Student: A tyrosine sits in a loop of this site, alongside a helix and an exposed strand. What protein does it belong to, and how should I read the results for this 64-residue minibinder?

Target: MSTPRPSGLPNLPSYESAQALAEKILGIDGVAELRGGRFGEVALLYPRHKVIGLRLDDAQGHQTLEVNVAAYYGYSLTDLAQSIVAAVTDSGLCDAASIDVVVSDVVKLTQL

Starting binder: GPNYSPEALTFFRQFGIEPSERNGPHFRLDELSPDTLETRERTPDGARVRYIATKRKLRELGRQ

Backbone model:
Amino acid sequence: MSTPRPSGLPNLPSYESAQALAEKILGIDGVAELRGGRFGEVALLYPRHKVIGLRLDDAQGHQTLEVNVAAYYGYSLTDLAQSIVAAVTDSGLCDAASIDVVVSDVVKLTQL
Amino acid sequence: GPNYSPEALTFFRQFGIEPSERNGPHFRLDELSPDTLETRERTPDGARVRYIATKRKLRELGRQ
Repeated sequence: MSTPRPSGLPNLPSYESAQALAEKILGIDGVAELRGGRFGEVALLYPRHKVIGLRLDDAQGHQTLEVNVAAYYGYSLTDLAQSIVAAVTDSGLCDAASIDVVVSDVVKLTQL
Repeated sequence: GPNYSPEALTFFRQFGIEPSERNGPHFRLDELSPDTLETRERTPDGARVRYIATKRKLRELGRQ
């Protein structure tokens, strides 16, 4: 008897879908940058493109989507993380339980 | 709860993360970077969240 697969991101999303999500995340107040990790390992890879800051991780048949960002100093990180999760779930790519948000740096905001 | 370093207190205070027995940061063995602090929590809808900062960055932020 098979169990239902968790609702989530079953396969690599299209480049266009991943790029649209990345742009939406970058538009969230408090997100300074999508980050590719220490060695560039946080990316979705396509034949001629990549989307930095998004990564599929697969542990024992359960896929998760990592979203890796630098946040601006002074923002609530818990509110920021919730906004990122909402952006991903609203995109239809995966359920919240399949999302890993990493805030890997904090940078100063330069006001205009 | 644990005694937090000045850097960890800066991290929690500046970013609104509440250290507590249930939802506080979990100290983990830092196998790759001993100068890095990490904490974990979950959102209300079940997503996992990690917050990572270097001790040097936290000291810089705490001086301001």

Tutor: The target is an Asp23/Gls24 family envelope stress response protein from Corynebacterium. All structures and outcomes here are computed predictions, plausible but unverified by measurement.

That tyrosine, Tyr73, meets both binder helices, while the binder's third strand pairs with the target's strand from Ile99 to Val103. Residues we number up to 64 are the binder's, and higher ones are the target's. Each variant is compared with the working design, the best so far.

Student: Ala53, on the third strand, has no steady target contact. Is A53L predicted to be an improvement?

Tutor: No, it is roughly equal and is set aside. Leucine reaches Asp105 and Val106, and salt bridges form elsewhere, but Phe15 loses touch with Val106. The changes may offset each other.

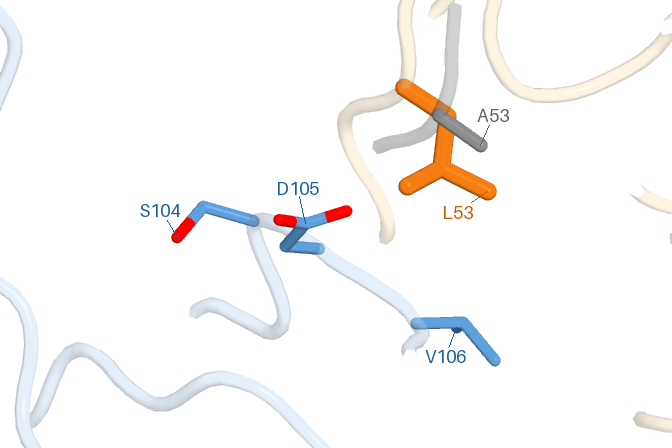
A53L beside target Ser104, Asp105 and Val106, with the old side chain gray, the new one orange and target residues blue. Each close-up shows one of several predicted models, with close polar atoms joined by dashes; the description keeps to bonds found in a majority of the models.

Student: Gly46, on the same strand, grazes Ala96 and Ala97. Can G46W be regarded as beneficial?

Tutor: No, it is predicted to be highly detrimental. The binder can no longer be placed reliably, perhaps because there is no room for tryptophan or the backbone needs glycine's flexibility.

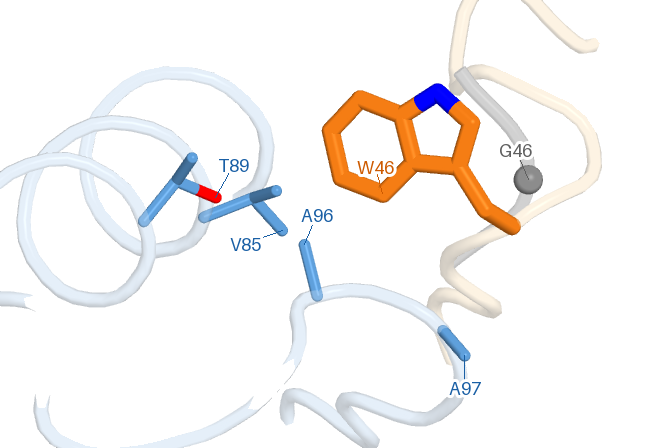
G46W with target Val85, Thr89, Ala96 and Ala97.

Student: In the binder's loops, Ile17 brushes Leu77, and Gln64 touches and hydrogen-bonds to Lys108. Should I17M with Q64H enhance or reduce affinity?

Tutor: Neither is expected. Met17 only skims Thr78, and His64 has no lasting contact, suggesting that the bond to Lys108 is dispensable.

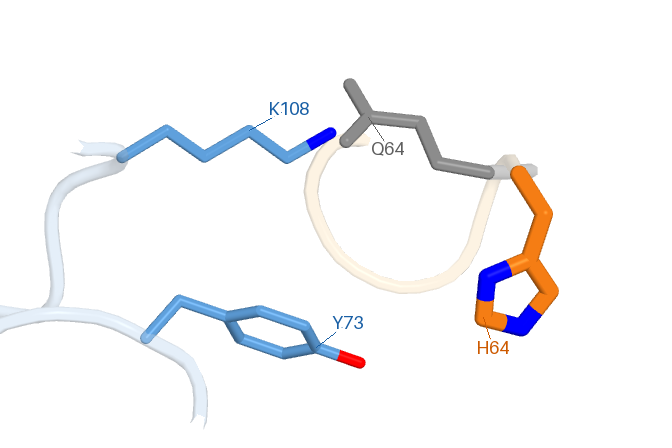
Q64H near target Tyr73 and Lys108.

Student: Ala47, on the third strand, rests against Val85 and Ile99. How does A47E affect affinity?

Tutor: Predicted affinity falls sharply, and no trustworthy bound arrangement emerges. Glutamate probably forces both bulk and charge into a tight, nonpolar spot.

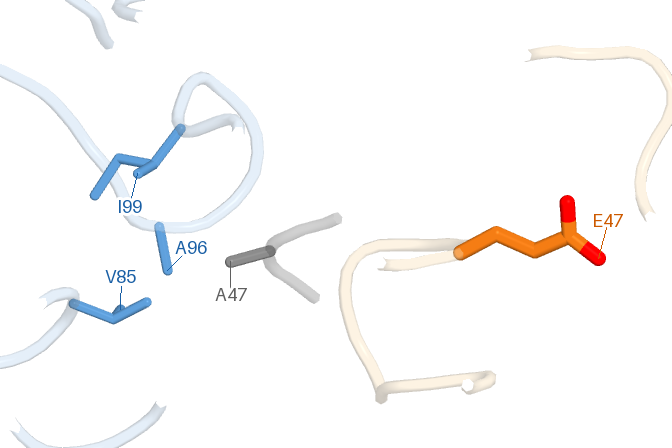
A47E laid onto the earlier design's pose, with target Val85, Ala96 and Ile99.

Student: Phe15, in the first helix, contacts Tyr73, Leu77 and Val106 and shares a backbone hydrogen bond with Leu77. Ala53 still has no steady partner. Is F15L with A53L an improvement?

Tutor: Yes, a predicted improvement, and this becomes the working design. Leu15 touches only Leu77, while Leu53 meets Asp105 and Val106. Salt bridges join Arg50 to Asp100 and Lys57 to Asp105, though Gln14 loses its hydrogen bond to Tyr73. Since A53L alone changes little, F15L seems to matter, possibly in concert with it. A smaller side chain may let the binder settle better.

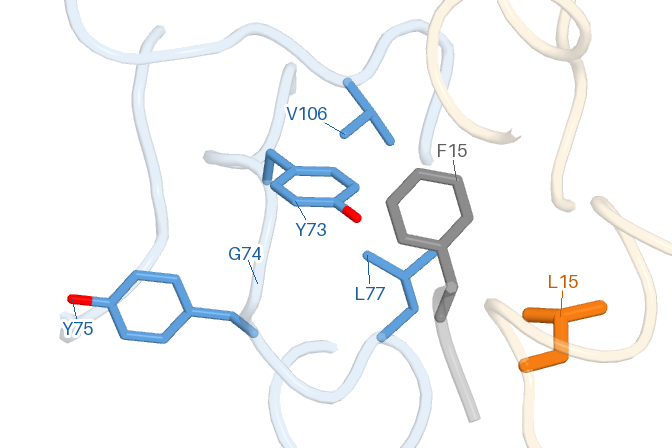
F15L among target Tyr73, Gly74, Tyr75, Leu77 and Val106.

Student: Ile52 lies against Val102 and pairs its backbone with Val103. Is I52M beneficial?

Tutor: No, it is predicted to be inconsequential. Methionine keeps both interactions, so either nonpolar side chain seems to serve this strand position.

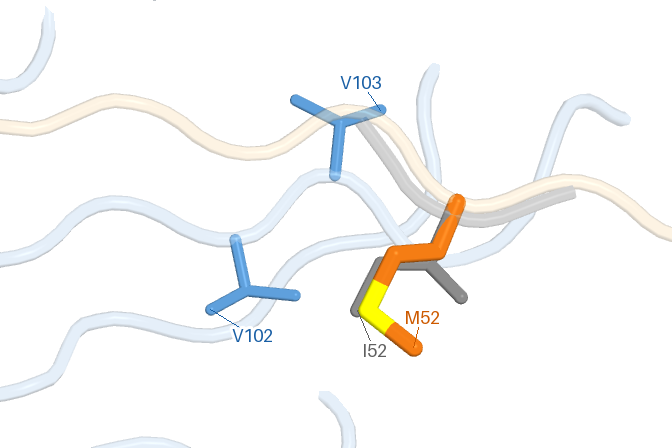
I52M beside target Val102 and Val103.

Student: Gln14, in the first helix, now touches Leu77. Lys57, in the second, bridges to Asp105 and hydrogen-bonds to Val106's backbone. Is Q14K with K57R affinity-enhancing or affinity-reducing?

Tutor: It is expected to be reducing. Arg57 preserves both interactions, whereas Lys14 has no steady contact. That points toward position 14, but neither mutation is tested alone.

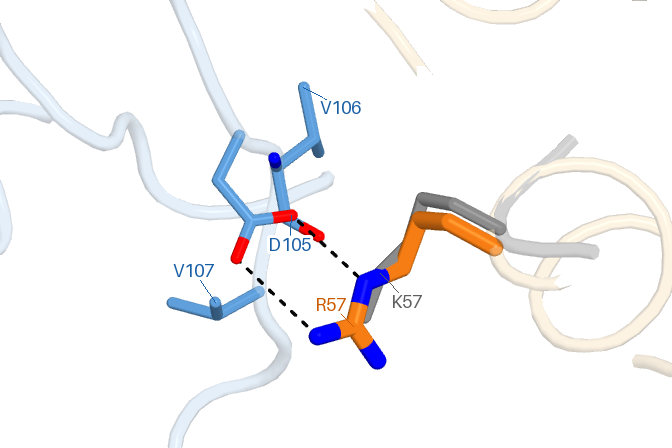
K57R with target Asp105, Val106 and Val107.

Student: Leu61, in the second helix, sits against Tyr73 and Val106. What does L61F do to affinity?

Tutor: Modelled affinity decreases. Phenylalanine keeps those partners and adds Val107 and Lys108, so the contacts don't explain the loss. Touching more of the target need not mean fitting it better.

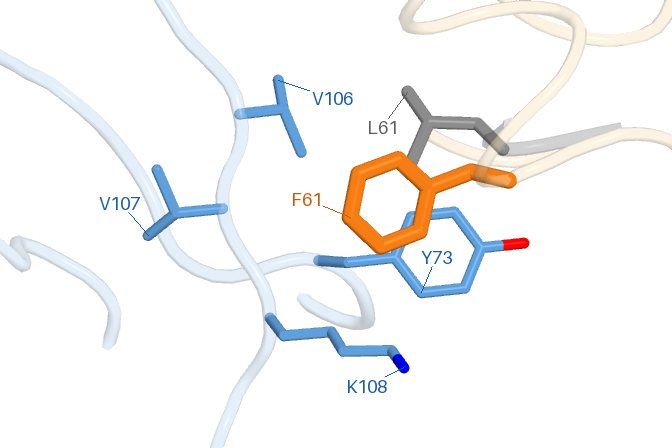
L61F among target Tyr73, Val106, Val107 and Lys108.

Student: Leu53 leans on Asp105 and Val106. Does L53K improve on the working design?

Tutor: No, the prediction is a step backward. Lys53 forms a salt bridge with Asp105, but Lys57 loses its links to Asp105 and Val106. The two lysines may compete for the same carboxylate.

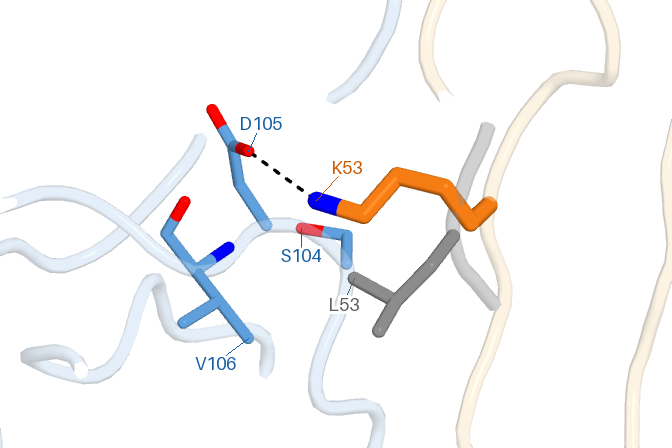
L53K beside target Ser104, Asp105 and Val106.

Student: Asp45, in the loop before the third strand, only just reaches Ala96 and Ala97. Would D45E be beneficial?

Tutor: No, it is predicted to be detrimental. Glutamate makes the same faint contacts, but Pro44 leaves Gln82. The longer side chain may unsettle this loop, despite new polar contacts elsewhere.

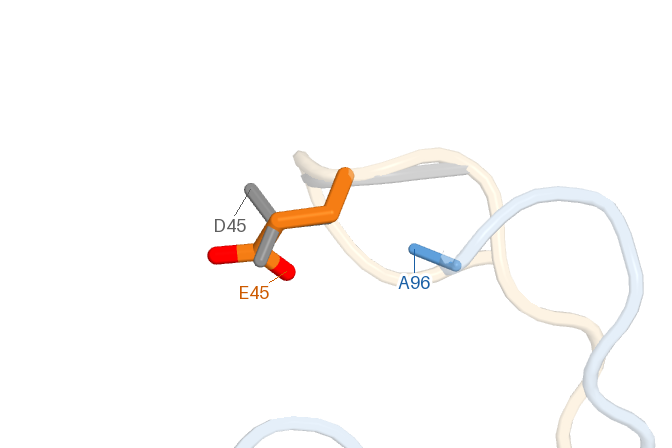
D45E near target Ala96.

Student: Back at Leu53, against Asp105 and Val106, should L53V enhance or reduce affinity?

Tutor: It is expected to do neither. Valine makes no steady target contact, which suggests that leucine's packing here contributes little. Leu53 stays.

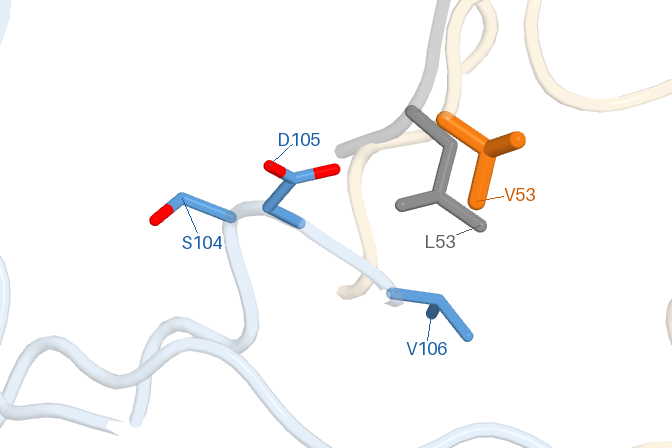
L53V with target Ser104, Asp105 and Val106.

Student: Ala47 now nestles among Val85, Ala96 and Ile99, and Leu61 meets Tyr73 and Val106. What is the effect of A47K with L61M?

Tutor: Computed affinity drops greatly. Met61 keeps both partners and Lys47 still touches Val85 and Ile99, but Arg48 loses its backbone bond to Val101, and Pro44 leaves Gln82. Given A47E, crowding at position 47 is a plausible cause, though this pair cannot isolate it.

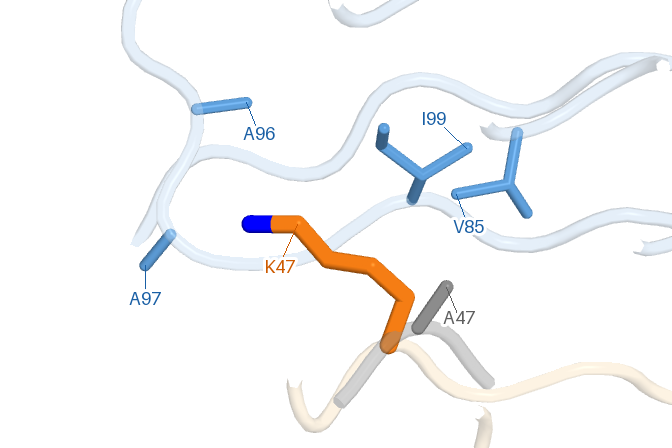
A47K among target Val85, Ala96, Ala97 and Ile99.

Student: With Leu61 still on Tyr73 and Val106, is L61H predicted to be an improvement?

Tutor: No, it comes out about level. Histidine keeps both contacts, reaches Lys108 and adds hydrogen bonds to Tyr73 and Val106. Those bonds may only repay the cost of taking a polar ring out of water.

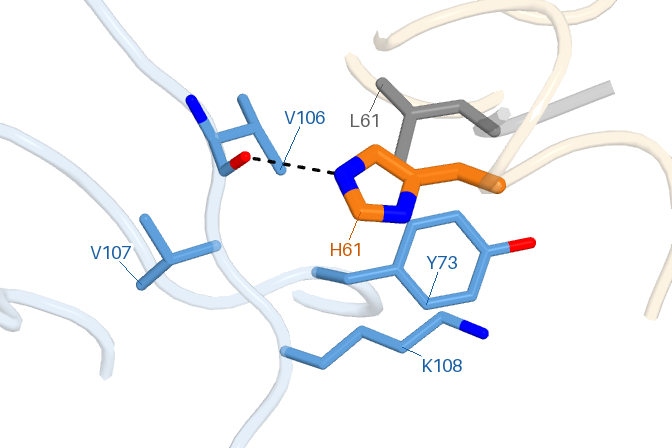
L61H beside target Tyr73, Val106, Val107 and Lys108.

Student: Thr43, on the second strand, presses against Gln82 in the target's helix. Can T43N be considered beneficial?

Tutor: No, it is predicted to be strongly detrimental. Asparagine merely grazes Gln82 and Val85, and Pro44, Ala47 and Val49 each lose a contact, although backbone bonds form near Leu77. Threonine's branched side chain favors strands and probably helps hold this region in shape.

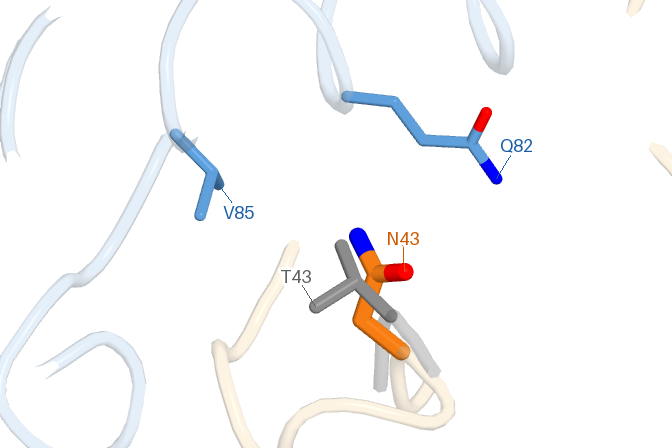
T43N with target Gln82 and Val85.

Student: Gln14 rests on Leu77. Is Q14L likely to enhance or reduce affinity?

Tutor: It is expected to enhance it greatly, and it joins the working design. Leu14 lies against Tyr73, whose aromatic ring probably suits a nonpolar neighbor better than an amide. That would also fit the poorer result of the variant containing Q14K.

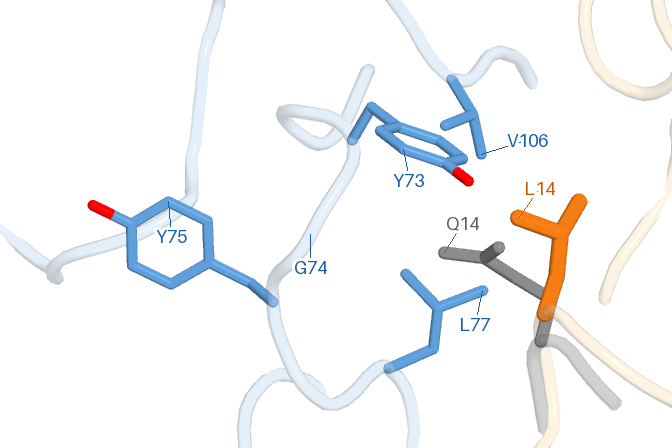
Q14L among target Tyr73, Gly74, Tyr75, Leu77 and Val106.

Student: Asp30, on the first strand, has no steady contact with the target. How does D30S affect affinity?

Tutor: No discernible effect is predicted. Serine does not engage the target either, which is probably why.

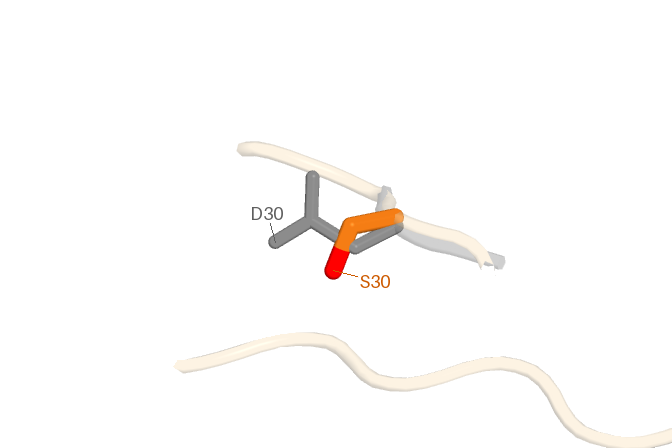
D30S, with no target residue close enough to be drawn.

Student: Val49, on the third strand, touches Ala81 and Val101. Is V49I an improvement?

Tutor: No, the two are predicted to be roughly equal. Isoleucine keeps Ala81 but loses Val101, and Thr43 and Leu61 each shed a contact. The extra carbon seems tolerated without improving the fit.

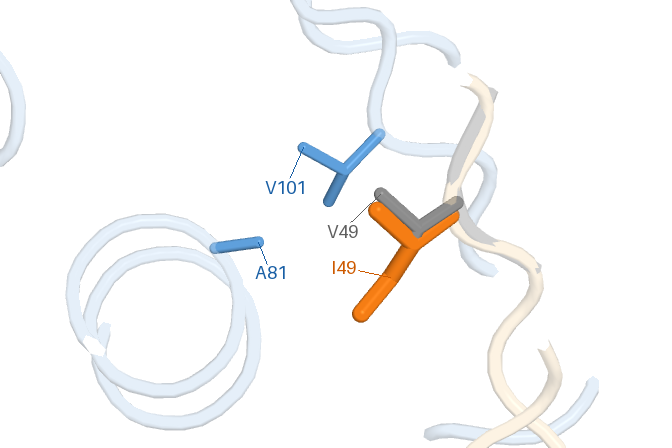
V49I beside target Ala81 and Val101.

Student: Further along that strand, Tyr51 covers Leu77 and Val103, while Lys57 bridges to Asp105. Is Y51L with K57M beneficial?

Tutor: No, it is predicted to be very detrimental. Leu51 keeps both partners, but Met57 touches Asp105 with no salt bridge, and Leu15, Ala47 and Val49 lose contacts. The missing ring, the missing charge or both could be responsible.

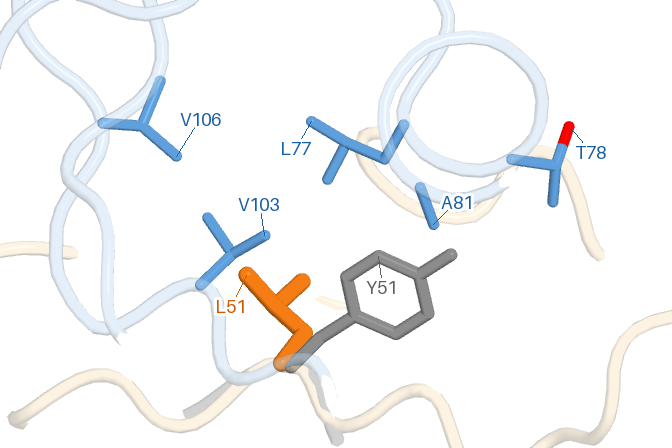
Y51L among target Leu77, Thr78, Ala81, Val103 and Val106.

Student: Arg22 sits in a loop with no steady target contact. Should R22V enhance or reduce affinity?

Tutor: It is expected to enhance it, and it is carried forward. Valine has no steady contact either, so the interface offers no explanation.

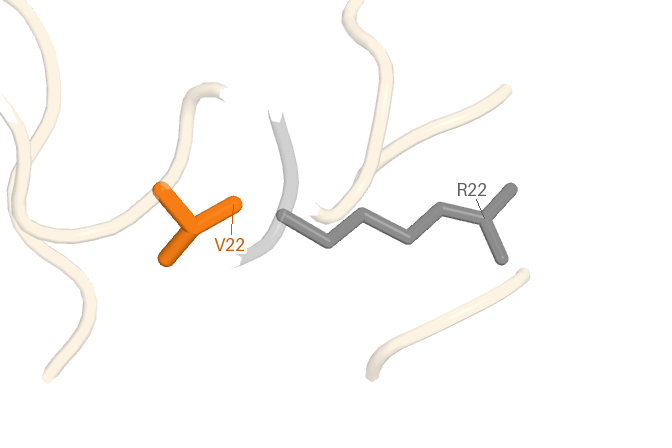
R22V, with no target residue near enough to be shown.

Student: Which design is best overall?

Tutor: The one carrying Q14L, F15L, R22V and A53L. It is predicted to be far better than the start, and its interface is modelled with confidence.

Its sequence is: GPNYSPEALTFFRLLGIEPSEVNGPHFRLDELSPDTLETRERTPDGARVRYILTKRKLRELGRQ

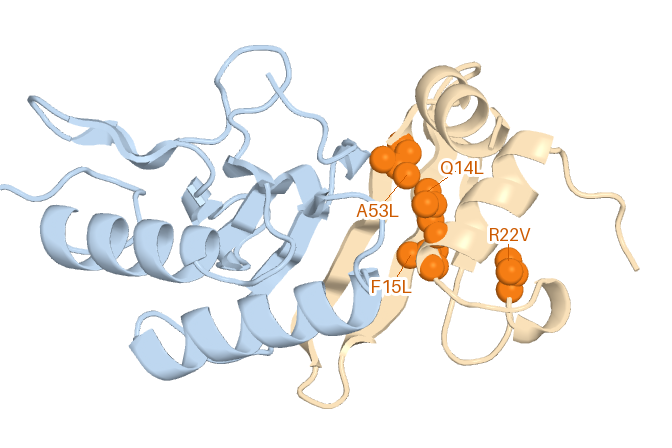
The whole final complex, with the target pale blue, the binder pale orange and side chains that differ from the start as orange spheres.

Student: So what does this target want from a binder?

Tutor: The predictions favor a strand whose backbone, at positions 48, 50 and 52, pairs with the target's Ile99, Val101 and Val103. Along it, small Ala47 fits against Val85 and Ile99, while Val49 and Tyr51 cover the nonpolar surface between the target's strand and helix. Thr43 and Pro44 meet Gln82.

They also favor leucines at 14, 15 and 61 around Tyr73, Leu77 and Val106, and positive side chains at 50 and 57 facing Asp100 and Asp105. Positions 49, 52 and 53 tolerate modest nonpolar swaps, 61 accepts histidine, and valine is preferred to arginine at 22.

They disfavor bulk at 46, long charged side chains at 47, asparagine at 43, glutamate at 45, lysine at 53 and phenylalanine at 61, as well as giving up Tyr51 and Lys57 together.